# Substitutions in an antibody against ribosomal protein eS6

The target is eS6, a protein of the small ribosomal subunit, and the binder is an antibody Fv.

Target sequence: MVEFKVVVNDIQSGKSYNIPVSGHHANSLIGKKINDEVDGIFVSLPGYKLIITGGTDKDGFPMRQDIPGSTRRRLLLSKGTGFKPKELGKRKKKSIRGNTINQEIVQVNMRVMKPGAKPIEEIIKSETKTEPKEASSSKEKKEEQ

Starting design: VH: QVQLQESGPGLVKPSETLSLTCTVSGFSISRDYWHWVRQAPGKGLEWLGVIKGKIYIYYNTPFTSRLTISVDTSKNQFSLKLSSVTAADTAVYYCAREDKNQNMHWGQGTLVTVSS VL: EIVLTQSPDFQSVTPKEKVTITCRASQSVYPLLHWYQQKPDQSPKLLIKHASELASGIPSRFSGSGSGTDFTLTINSLEAEDAATYYCQQNRKPPLTFGQGTKLEIK

Computed backbone of the complex, before any changes:
């Protein structure tokens, strides 16, 4: 079963929101990479545009943008983030999660790229009540209403 | 247990709107994913669309201009309307529930014939 | 749209033999592929979810495997009651799509 905790960072408000995502919403994230755009409908934020900034797998290893693939790998690193240039002959193995989301990811970090009509707090507040949410599908657009 | 029952007219005239309702008992329609699938006589399964709550709605591409799926939480029902029907829309129509574990629970299906 | 192509379209088989049905997706869907069984005049029934998970109440003679774009449904010892049409379905992204179906008959 595919489930994620989606952490949405809204730079304008300075707040972060935890949104549980499962079912078809979660399925839509499989195969997406760091820096991919996400339609907000798939994280229950209709009208928003989000961008994937990172994530964490089931064992706590963070995703890296510069590592292709969806699996955890032990890589010999030579030069990159955190390595000093004068140590170029040295390599160390460390476990790195690739940049692509699969079913072993448990947390997906996103930031707001384009806000929707309602503030995130308002959408989340209506979710905790049993009232119907205002929305559109990814196939239905509101430009003609 | 959860039970799904399709209902609606079995005969619809060409150019009119096909309207079906799926009545759900034993579970709240405001949870889970609710599908419509059809099968023309002697043909394969064709997914029409899905709804969860009132917000998440997705239609199969050929039907985006003609298809409306909606939910009525007070009646615990979800509905299908397909406008401008032709003989090609003659099929058995199924409603189905997809639970949080992605198990599928199908209604018995209802035949809708499009004929003058 | 993700196209699913099943093979074969039709197979006539002898009871107790092993049957293999394949489903190829036009792009990667693993693990989000399901298998359904449909007997004449009945609703479809979920056999396998997530490529290889046996659905509740389904006999262990059914199994699923695959990765990426290539998936297989196997019936290890065919029973007479397995005469049906079998469909694969991807659940990775809408629009959800079915394969064209594979009809199994008993000789």
């Amino acid at each position: 079963m595919v489930e994620f905790k989606v952490v949405v960072n809204d730079i304008q408000s300075g707040k972060s929101y935890n949104i549980p995502v499962s079912g078809h919403h979660a399925n839509s994230l499989i195969g997406k990479k760091i820096n991919d755009e996400v339609d907000g409908i798939f994280v229950s934020l209709p009208g928003y545009k989000l961008i994937i900034t990172g994530g964490t797998d089931k064992d706590g290893f963070p995703m890296r943008q510069d590592i292709p693939g969806s699996t955890r790998r032990r890589l010999l690193l030579s030069k990159g983030t955190g390595f000093k240039p004068k140590e170029l002959g040295k390599r160390k193995k460390k476990s790195i999660r690739g940049n692509t989301i699969n079913q072993e990811i448990v947390q997906v970090n996103m930031r707001v790229m384009k806000p929707g009509a309602k503030p995130i707090e308002e959408i989340i507040k209506s979710e905790t009540k049993t009232e119907p949410k205002e929305a559109s599908s990814s196939k239905e657009k509101k430009e003609e209403q | 247990q959860v039970q799904l029952q399709e209902s609606g007219p079995g005969l619809v005239k060409p150019s009119e709107t096909l309207s079906l309702t799926c009545t759900v008992s034993g579970f709240s329609i405001s949870r889970d994913y609710w599908h419509w699938v059809r099968q023309a006589p002697g043909k394969g399964l064709e997914w029409l669309g899905v709804i969860k709550g009132k917000i998440y709605i997705y239609y199969n591409t050929p039907f985006t201009s003609r298809l409306t799926i909606s939910v009525d939480t007070s009646k615990n029902q979800f509905s299908l309307k397909l406008s401008s029907v032709t003989a090609a829309d003659t099929a058995v129509y199924y409603c189905a529930r997809e639970d949080k574990n992605q198990n599928m629970h199908w209604g018995q299906g209802t035949l809708v014939t499009v004929s003058s | 749209e993700i196209v699913l192509t099943q093979s074969p379209d039709f197979q006539s088989v002898t009871p107790k033999e092993k049957v293999t049905i394949t489903c190829r997706a036009s792009q990667s869907v693993y693990p989000l592929l399901h298998w359904y069984q449909q007997k004449p005049d009945q609703s479809p029934k979920l056999l396998i979810k997530h490529a290889s998970e046996l659905a509740s109440g389904i006999p262990s003679r059914f199994s699923g495997s695959g990765s990426g774009t290539d998936f297989t449904l196997t019936i290890n010892s065919l029973e007479a009651e397995d005469a049906a049409t079998y469909y694969c379905q991807q659940n990775r992204k809408p629009p959800l799509t079915f394969g064209q179906g594979t009809k199994l008959e008993i000789k």

Numbering is sequential along each chain, with no antibody scheme applied. The site centres on the target's helical residues H24, H25, N27 and S28, flanked by loop residues S22, G23 and I30. Target I41, F42, P46 and Q103 extend this surface.

The structures and binding outcomes here are computed predictions, with no experiment behind them. Each round is built on and compared with the reference, the best design so far, which is initially the starting design.

## Round 1: heavy-chain Y58D

What happens when this CDR-H2 tyrosine becomes aspartate? Predicted binding is reduced, and the reference stays. Heavy-chain Y58 only grazes target F42, yet the variant cannot be placed reliably on the target. So faint a contact does not explain the loss.

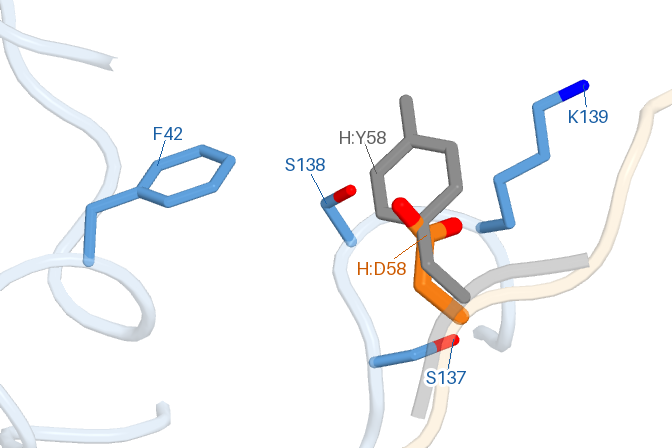
Heavy-chain Y58D is shown with target F42, S137, S138 and K139, the old side chain in gray, the new in orange and target residues in blue. In every panel, a dashed line is a polar contact in that particular model; the text goes by what most predictions agree on, which may be fewer bonds.

## Round 2: heavy-chain Y56L

How does leucine compare with tyrosine at this CDR-H2 position? It makes a far poorer predicted binder and is dropped. Heavy-chain Y56 rests against target H24, H25, I41 and F42, whereas the leucine variant has no dependable binding mode. Leucine is hydrophobic too, but probably cannot cover this patch as a broad, flat ring does.

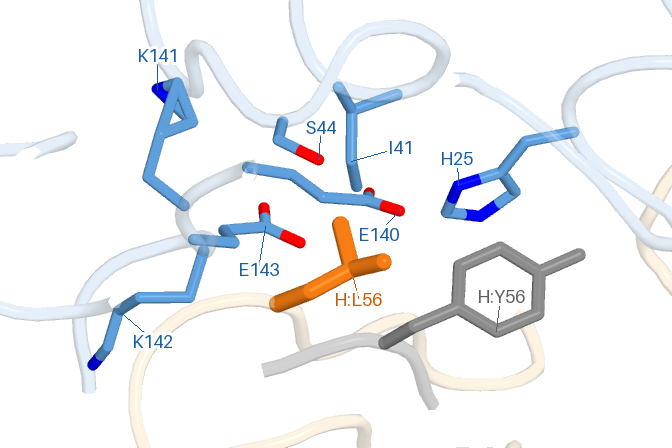
Heavy-chain Y56L is shown with target residues including H25, I41 and S44.

## Round 3: heavy-chain E98Q / light-chain L32N

What if an acid in CDR-H3 and a leucine in CDR-L1 both become amides? The pair is predicted to diminish binding greatly and is discarded. Heavy-chain E98 hydrogen-bonds to target H24, and light-chain L32 lies against target N27 and I30. The variant's placement is uncertain. A weaker partner for the histidine or lost nonpolar contact could be responsible.

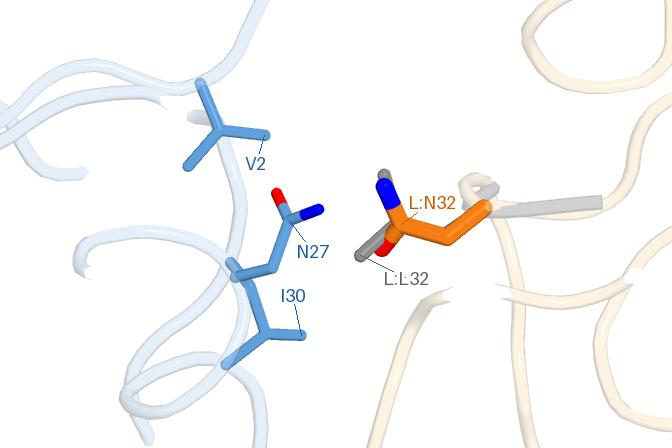
Light-chain L32N is shown with target V2, N27 and I30.

## Round 4: light-chain N91R/R92K

What comes of placing arginine and lysine side by side in CDR-L3? Predicted binding is improved, and this becomes the reference. Light-chain R91 keeps the backbone hydrogen bond to target N27 but loses asparagine's bond to target H24. Light-chain K92 gives up arginine's bond to the target I30 backbone and only brushes target H24, N27 and S28.

The antibody shifts, however. Heavy-chain V50 now meets target H24, while heavy-chain E98 gains contact with target G23 and a hydrogen bond to the H24 backbone. The benefit may come from this reseating, though neither substitution can be credited alone.

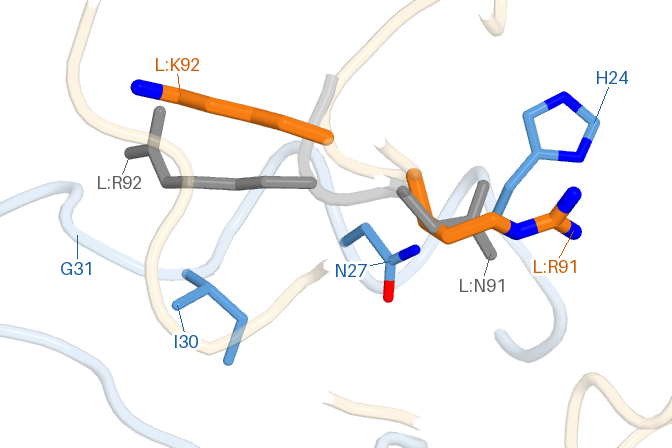
Light-chain N91R/R92K is shown with target H24, N27, I30 and G31.

## Round 5: heavy-chain Q102N / light-chain K92R

What follows from shortening a CDR-H3 amide and restoring a CDR-L3 arginine? This is predicted to destabilize the complex severely, so the reference holds. Heavy-chain Q102 hydrogen-bonds to target N27 and the G23 backbone, while light-chain K92 makes only glancing contact. No trustworthy arrangement emerges for the variant. Shorter reach or the adjacent arginines might matter, but the contacts do not settle it.

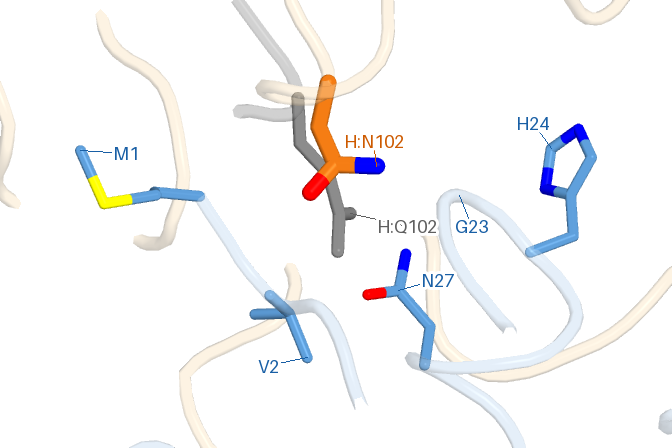
Heavy-chain Q102N is shown with target M1, V2, G23, H24 and N27.

## Round 6: heavy-chain Y33F / light-chain L96V

How does the interface respond to removing a hydroxyl and shortening a leucine? Predicted binding is sharply reduced, and neither substitution is kept. Heavy-chain Y33, in CDR-H1, lies across target G23, H24 and H25, hydrogen-bonding to H25 and the S22 backbone. Light-chain L96, in CDR-L3, touches target H24. The variant has no clear placement, perhaps because phenylalanine cannot make those side-chain bonds and valine has less reach.

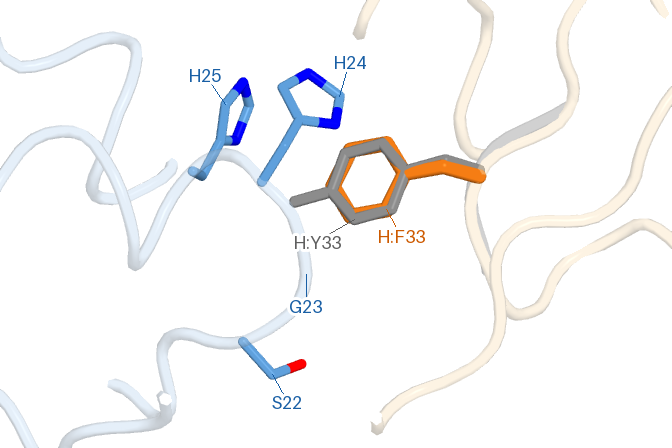
Heavy-chain Y33F is shown with target S22, G23, H24 and H25.

## Round 7: heavy-chain Y33P / light-chain L96M

What about proline and methionine at the same positions? The result is a much poorer predicted binder, and it is set aside. Both original residues touch target H24, and the new contacts cannot be assigned reliably. Methionine stays hydrophobic, while proline removes the aromatic ring and constrains the backbone. Proline is the likelier cause, although it is not tested alone.

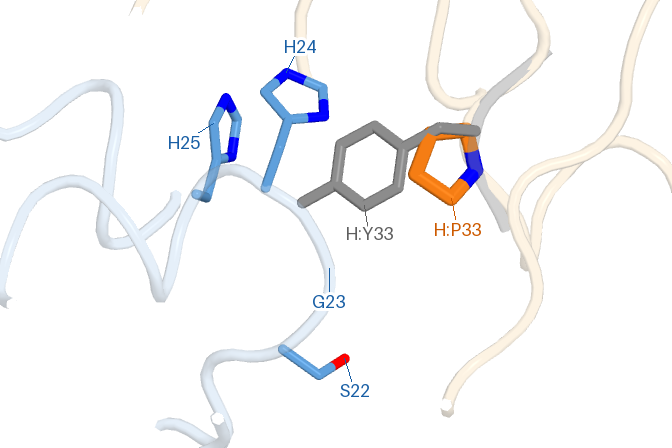
Heavy-chain Y33P is shown with target S22 through H25.

## Round 8: light-chain L32Y/L96T

What if one leucine grows to tyrosine and another shrinks to threonine? Together they are predicted to diminish binding strongly, so both leucines stay. Light-chain L32 fits against target N27 and I30, and light-chain L96 against target H24. The variant's binding mode is unresolved. Tyrosine may crowd the first spot, and threonine may leave the second underfilled.

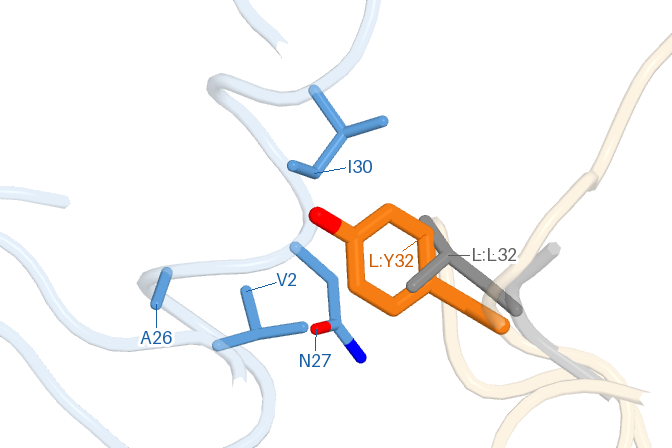
Light-chain L32Y is shown with target V2, A26, N27 and I30.

## Round 9: heavy-chain Y56F / light-chain L32H

How do phenylalanine in CDR-H2 and histidine in CDR-L1 fare? Predicted binding is greatly reduced, and the reference stands. In that reference, heavy-chain Y56 hydrogen-bonds to target H24 and H25 and leans on H25 and I41. The variant finds no convincing fit. Loss of the hydroxyl could account for this, as could a polar ring replacing light-chain L32 beside target I30.

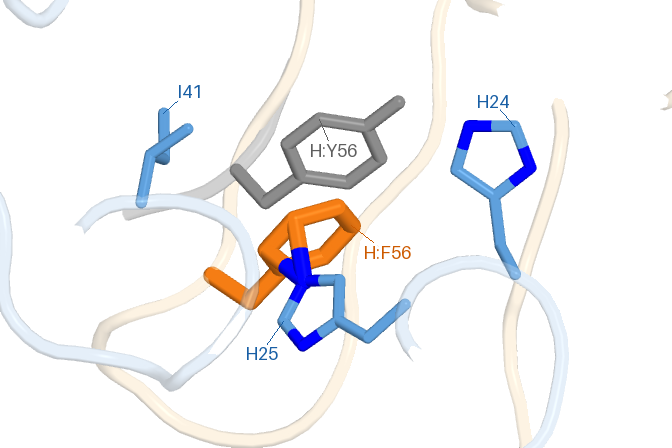
Heavy-chain Y56F is shown with target H24, H25 and I41.

## Round 10: heavy-chain I55E / light-chain R91N

What does an acid in CDR-H2 do alongside the original CDR-L3 asparagine? The combination is a far poorer predicted binder and goes no further. Heavy-chain I55 rests on target P46, but glutamate finds no lasting partner. The antibody sits differently, with light-chain N91 hydrogen-bonding to target H24 and, through its backbone, H25, in place of the bond to target N27. These bonds apparently do not offset the lost contacts and altered position.

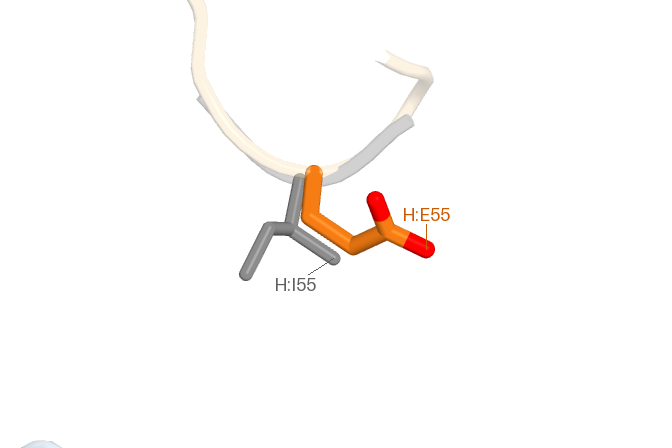
Heavy-chain I55E is shown, with no target residue near enough to draw.

## Round 11: heavy-chain Y33H/E98N

What happens with different polar groups facing the target's histidines? The pair is predicted to destabilize the complex greatly and is dropped. Heavy-chain Y33 bonds to target H25 and the S22 backbone, and heavy-chain E98 to both the side chain and backbone of target H24. The variant cannot be positioned with confidence. Histidine and asparagine can form hydrogen bonds, but may be too short here, and the negative charge is gone.

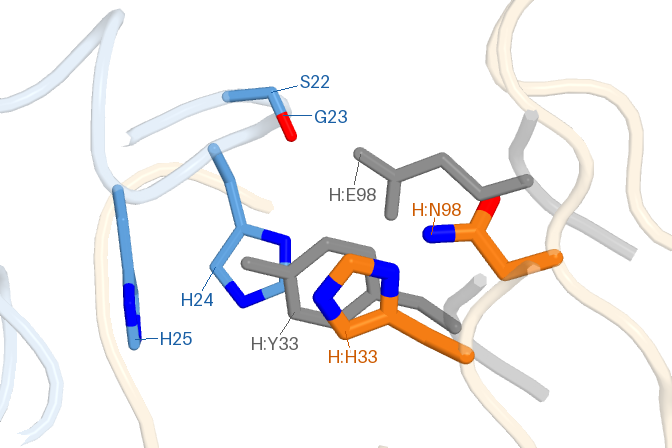
Heavy-chain Y33H/E98N is shown with target S22, G23, H24 and H25.

## Round 12: heavy-chain K100E/Q102D

How does a more acidic CDR-H3 behave? Predicted binding is reduced by a wide margin, leaving the reference in place. Heavy-chain K100 only skims target S22 and G23, while heavy-chain Q102 bonds to target N27 and the G23 backbone. The new contacts are uncertain. Aspartate cannot donate a hydrogen bond as glutamine does, and the added negative charge may also be unfavorable.

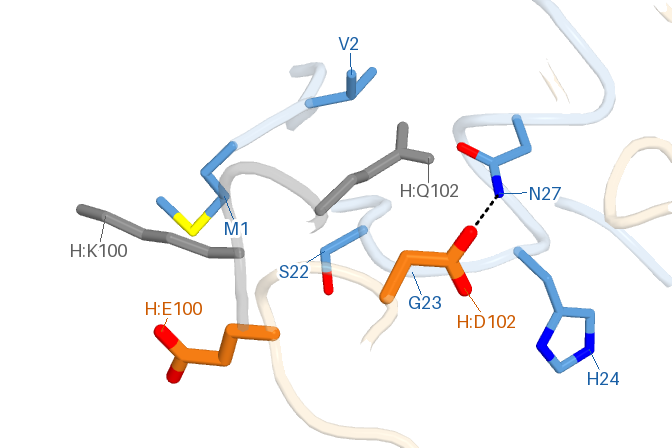
Heavy-chain K100E/Q102D is shown with target residues including S22, G23 and N27.

## Round 13: heavy-chain K54S/N101R

What if CDR-H2 loses a positive charge and CDR-H3 gains one? This is predicted to boost binding, and both substitutions enter the reference. Heavy-chain N101 scarcely reaches target M1 and E3, whereas the longer arginine settles against M1. Neither lysine nor serine holds a steady contact at heavy-chain position 54. The antibody also shifts, and heavy-chain R31 gains a salt bridge to target E131. Either new contact may help, but the substitutions' separate effects are unknown.

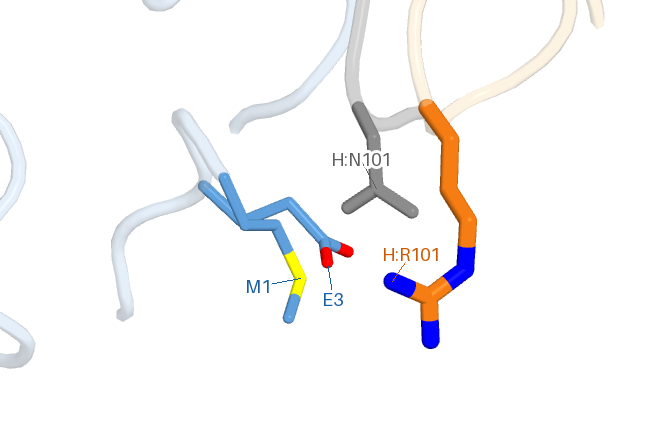
Heavy-chain N101R is shown with target M1 and E3.

## Round 14: heavy-chain I55M / light-chain R91F

What do methionine in CDR-H2 and phenylalanine in CDR-L3 bring? They give a much poorer predicted binder and are not retained. Heavy-chain I55 now lies against target S44 and P46, and light-chain R91 bonds to target N27 through its own backbone. The variant lacks a well-defined placement. Flexible methionine may fit less snugly, while a backbone bond alone does not explain any preference for arginine.

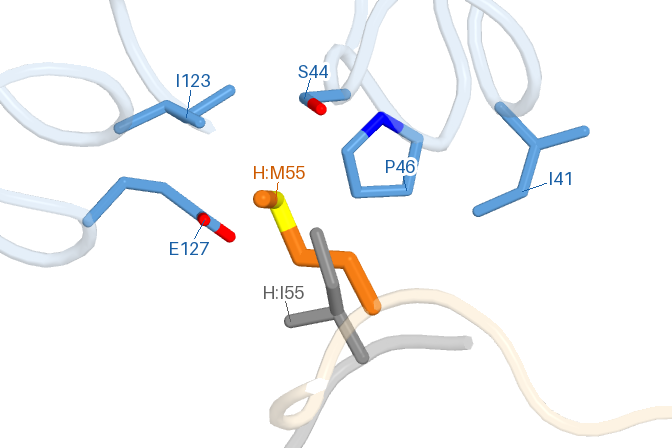
Heavy-chain I55M is shown with target I41, S44, P46, I123 and E127.

## Round 15: heavy-chain Y33S/I55N

How do small polar residues serve at these positions? They are predicted to diminish binding steeply, and the reference remains. Heavy-chain Y33 spans target S22 through H25, and heavy-chain I55 covers target S44 and P46. No reliable complex emerges for the variant, plausibly because both patches lose nonpolar cover and serine cannot reach tyrosine's partners.

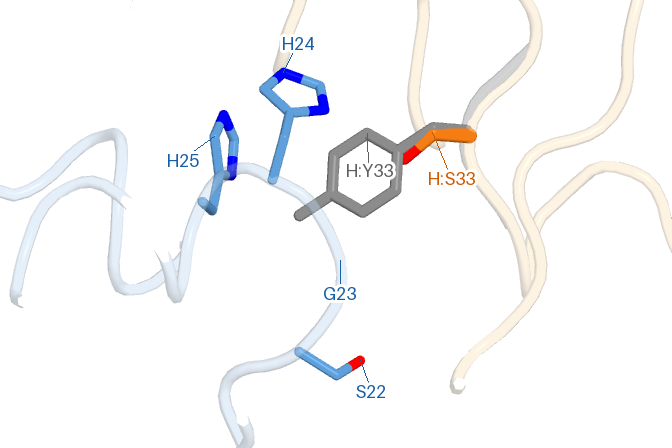
Heavy-chain Y33S is shown with target S22 through H25.

## Round 16: light-chain P31F

What happens when this CDR-L1 proline becomes phenylalanine? The substitution is predicted to stabilize the complex and is carried forward. Proline makes only marginal contact with target I30 and Q103. Phenylalanine lies against both and reaches target V2, suggesting that it covers a partly hydrophobic patch left open before.

As the antibody shifts, light-chain Y30 meets target I30 and G31, and light-chain K92 hydrogen-bonds to the target N27 backbone. Contacts from heavy-chain E98 to target G23 and from light-chain H50 to target V2 disappear. So does the salt bridge to target E131, which therefore seems dispensable.

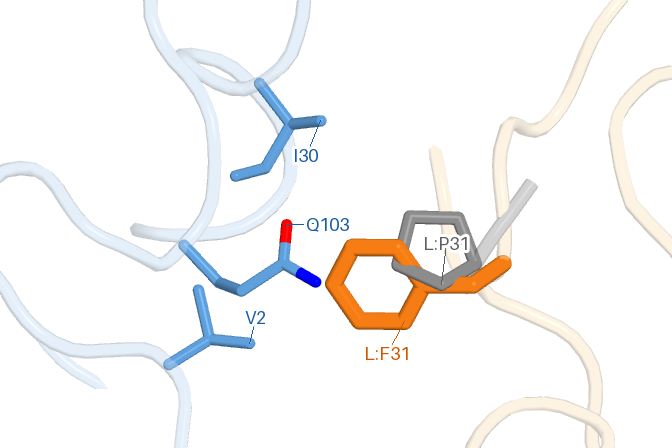
Light-chain P31F is shown with target V2, I30 and Q103.

## Round 17: heavy-chain S54K/Q102N

What comes of restoring the CDR-H2 lysine while shortening the CDR-H3 glutamine? Predicted binding is essentially unchanged, and the reference is kept. Heavy-chain S54 by now hydrogen-bonds to target E127. After a shift, lysine bonds to E127 through its own backbone, bonds to the target S126 backbone and touches target E131. Heavy-chain N102 keeps the bond to target N27 but loses contact with target G23. Gains and losses may cancel, and the result suggests that the shorter amide alone need not explain round 5.

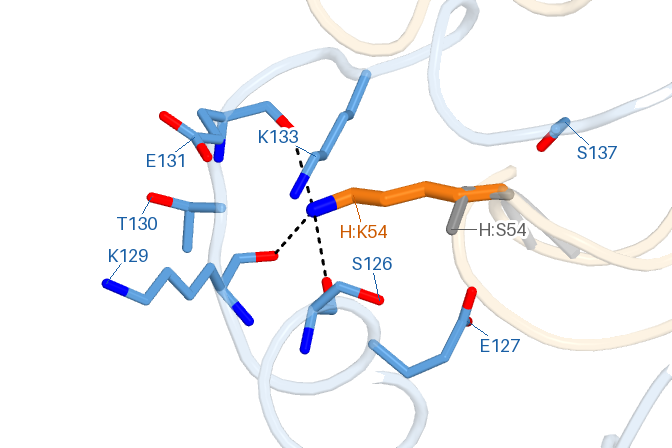
Heavy-chain S54K is shown with target residues including S126, E127 and E131.

## The resulting design

The best design comes from round 16 and carries heavy-chain K54S/N101R and light-chain P31F/N91R/R92K. It is a far better predicted binder than the start, and its interface is modelled with confidence.

Final design: VH: QVQLQESGPGLVKPSETLSLTCTVSGFSISRDYWHWVRQAPGKGLEWLGVIKGSIYIYYNTPFTSRLTISVDTSKNQFSLKLSSVTAADTAVYYCAREDKRQNMHWGQGTLVTVSS VL: EIVLTQSPDFQSVTPKEKVTITCRASQSVYFLLHWYQQKPDQSPKLLIKHASELASGIPSRFSGSGSGTDFTLTINSLEAEDAATYYCQQRKKPPLTFGQGTKLEIK

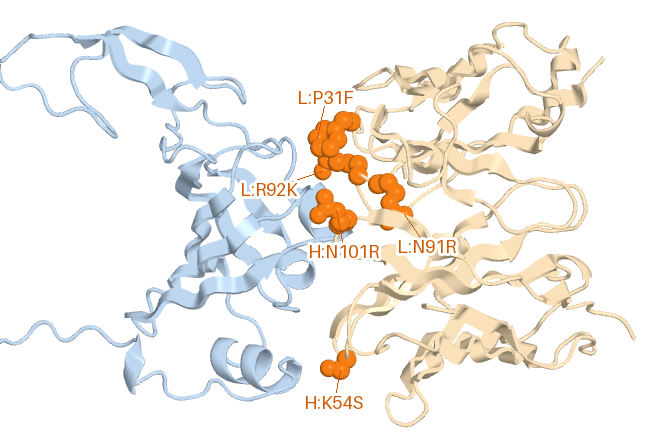
The whole complex is shown with the target in pale blue, the binder in pale orange and side chains that differ from the start as orange spheres.

## What this target wants from a binder

The predictions favor a core built around target H24 and H25. Tyrosines at heavy-chain 33 and 56 supply flat rings and hydrogen bonds, and glutamate at heavy-chain 98 bonds to target H24. Heavy-chain V50 and light-chain P94 and L96 add nonpolar contact with that histidine. Nearby, target N27 is met by an amide at heavy-chain 102, leucine at light-chain 32 and the light-chain R91/K92 pair.

At the rim, the predictions favor an aromatic ring at light-chain 31 against target V2, I30 and Q103, the only gain traced to a single substitution. They also favor branched, hydrophobic isoleucine at heavy-chain 55 by target P46. Arginine at heavy-chain 101 reaches target M1, though its predicted benefit is seen only together with heavy-chain K54S, and that position appears to accept serine or lysine.

The predictions disfavor replacing heavy-chain Y56 with leucine, or even the lightly engaged heavy-chain Y58 with aspartate. They also argue against shrinking the other core residues, removing the tyrosine hydroxyls, replacing the light-chain leucines or adding acids at heavy-chain 55, 100 and 102. Those warnings rest on paired substitutions, so they are firmer for the combinations than for any one position.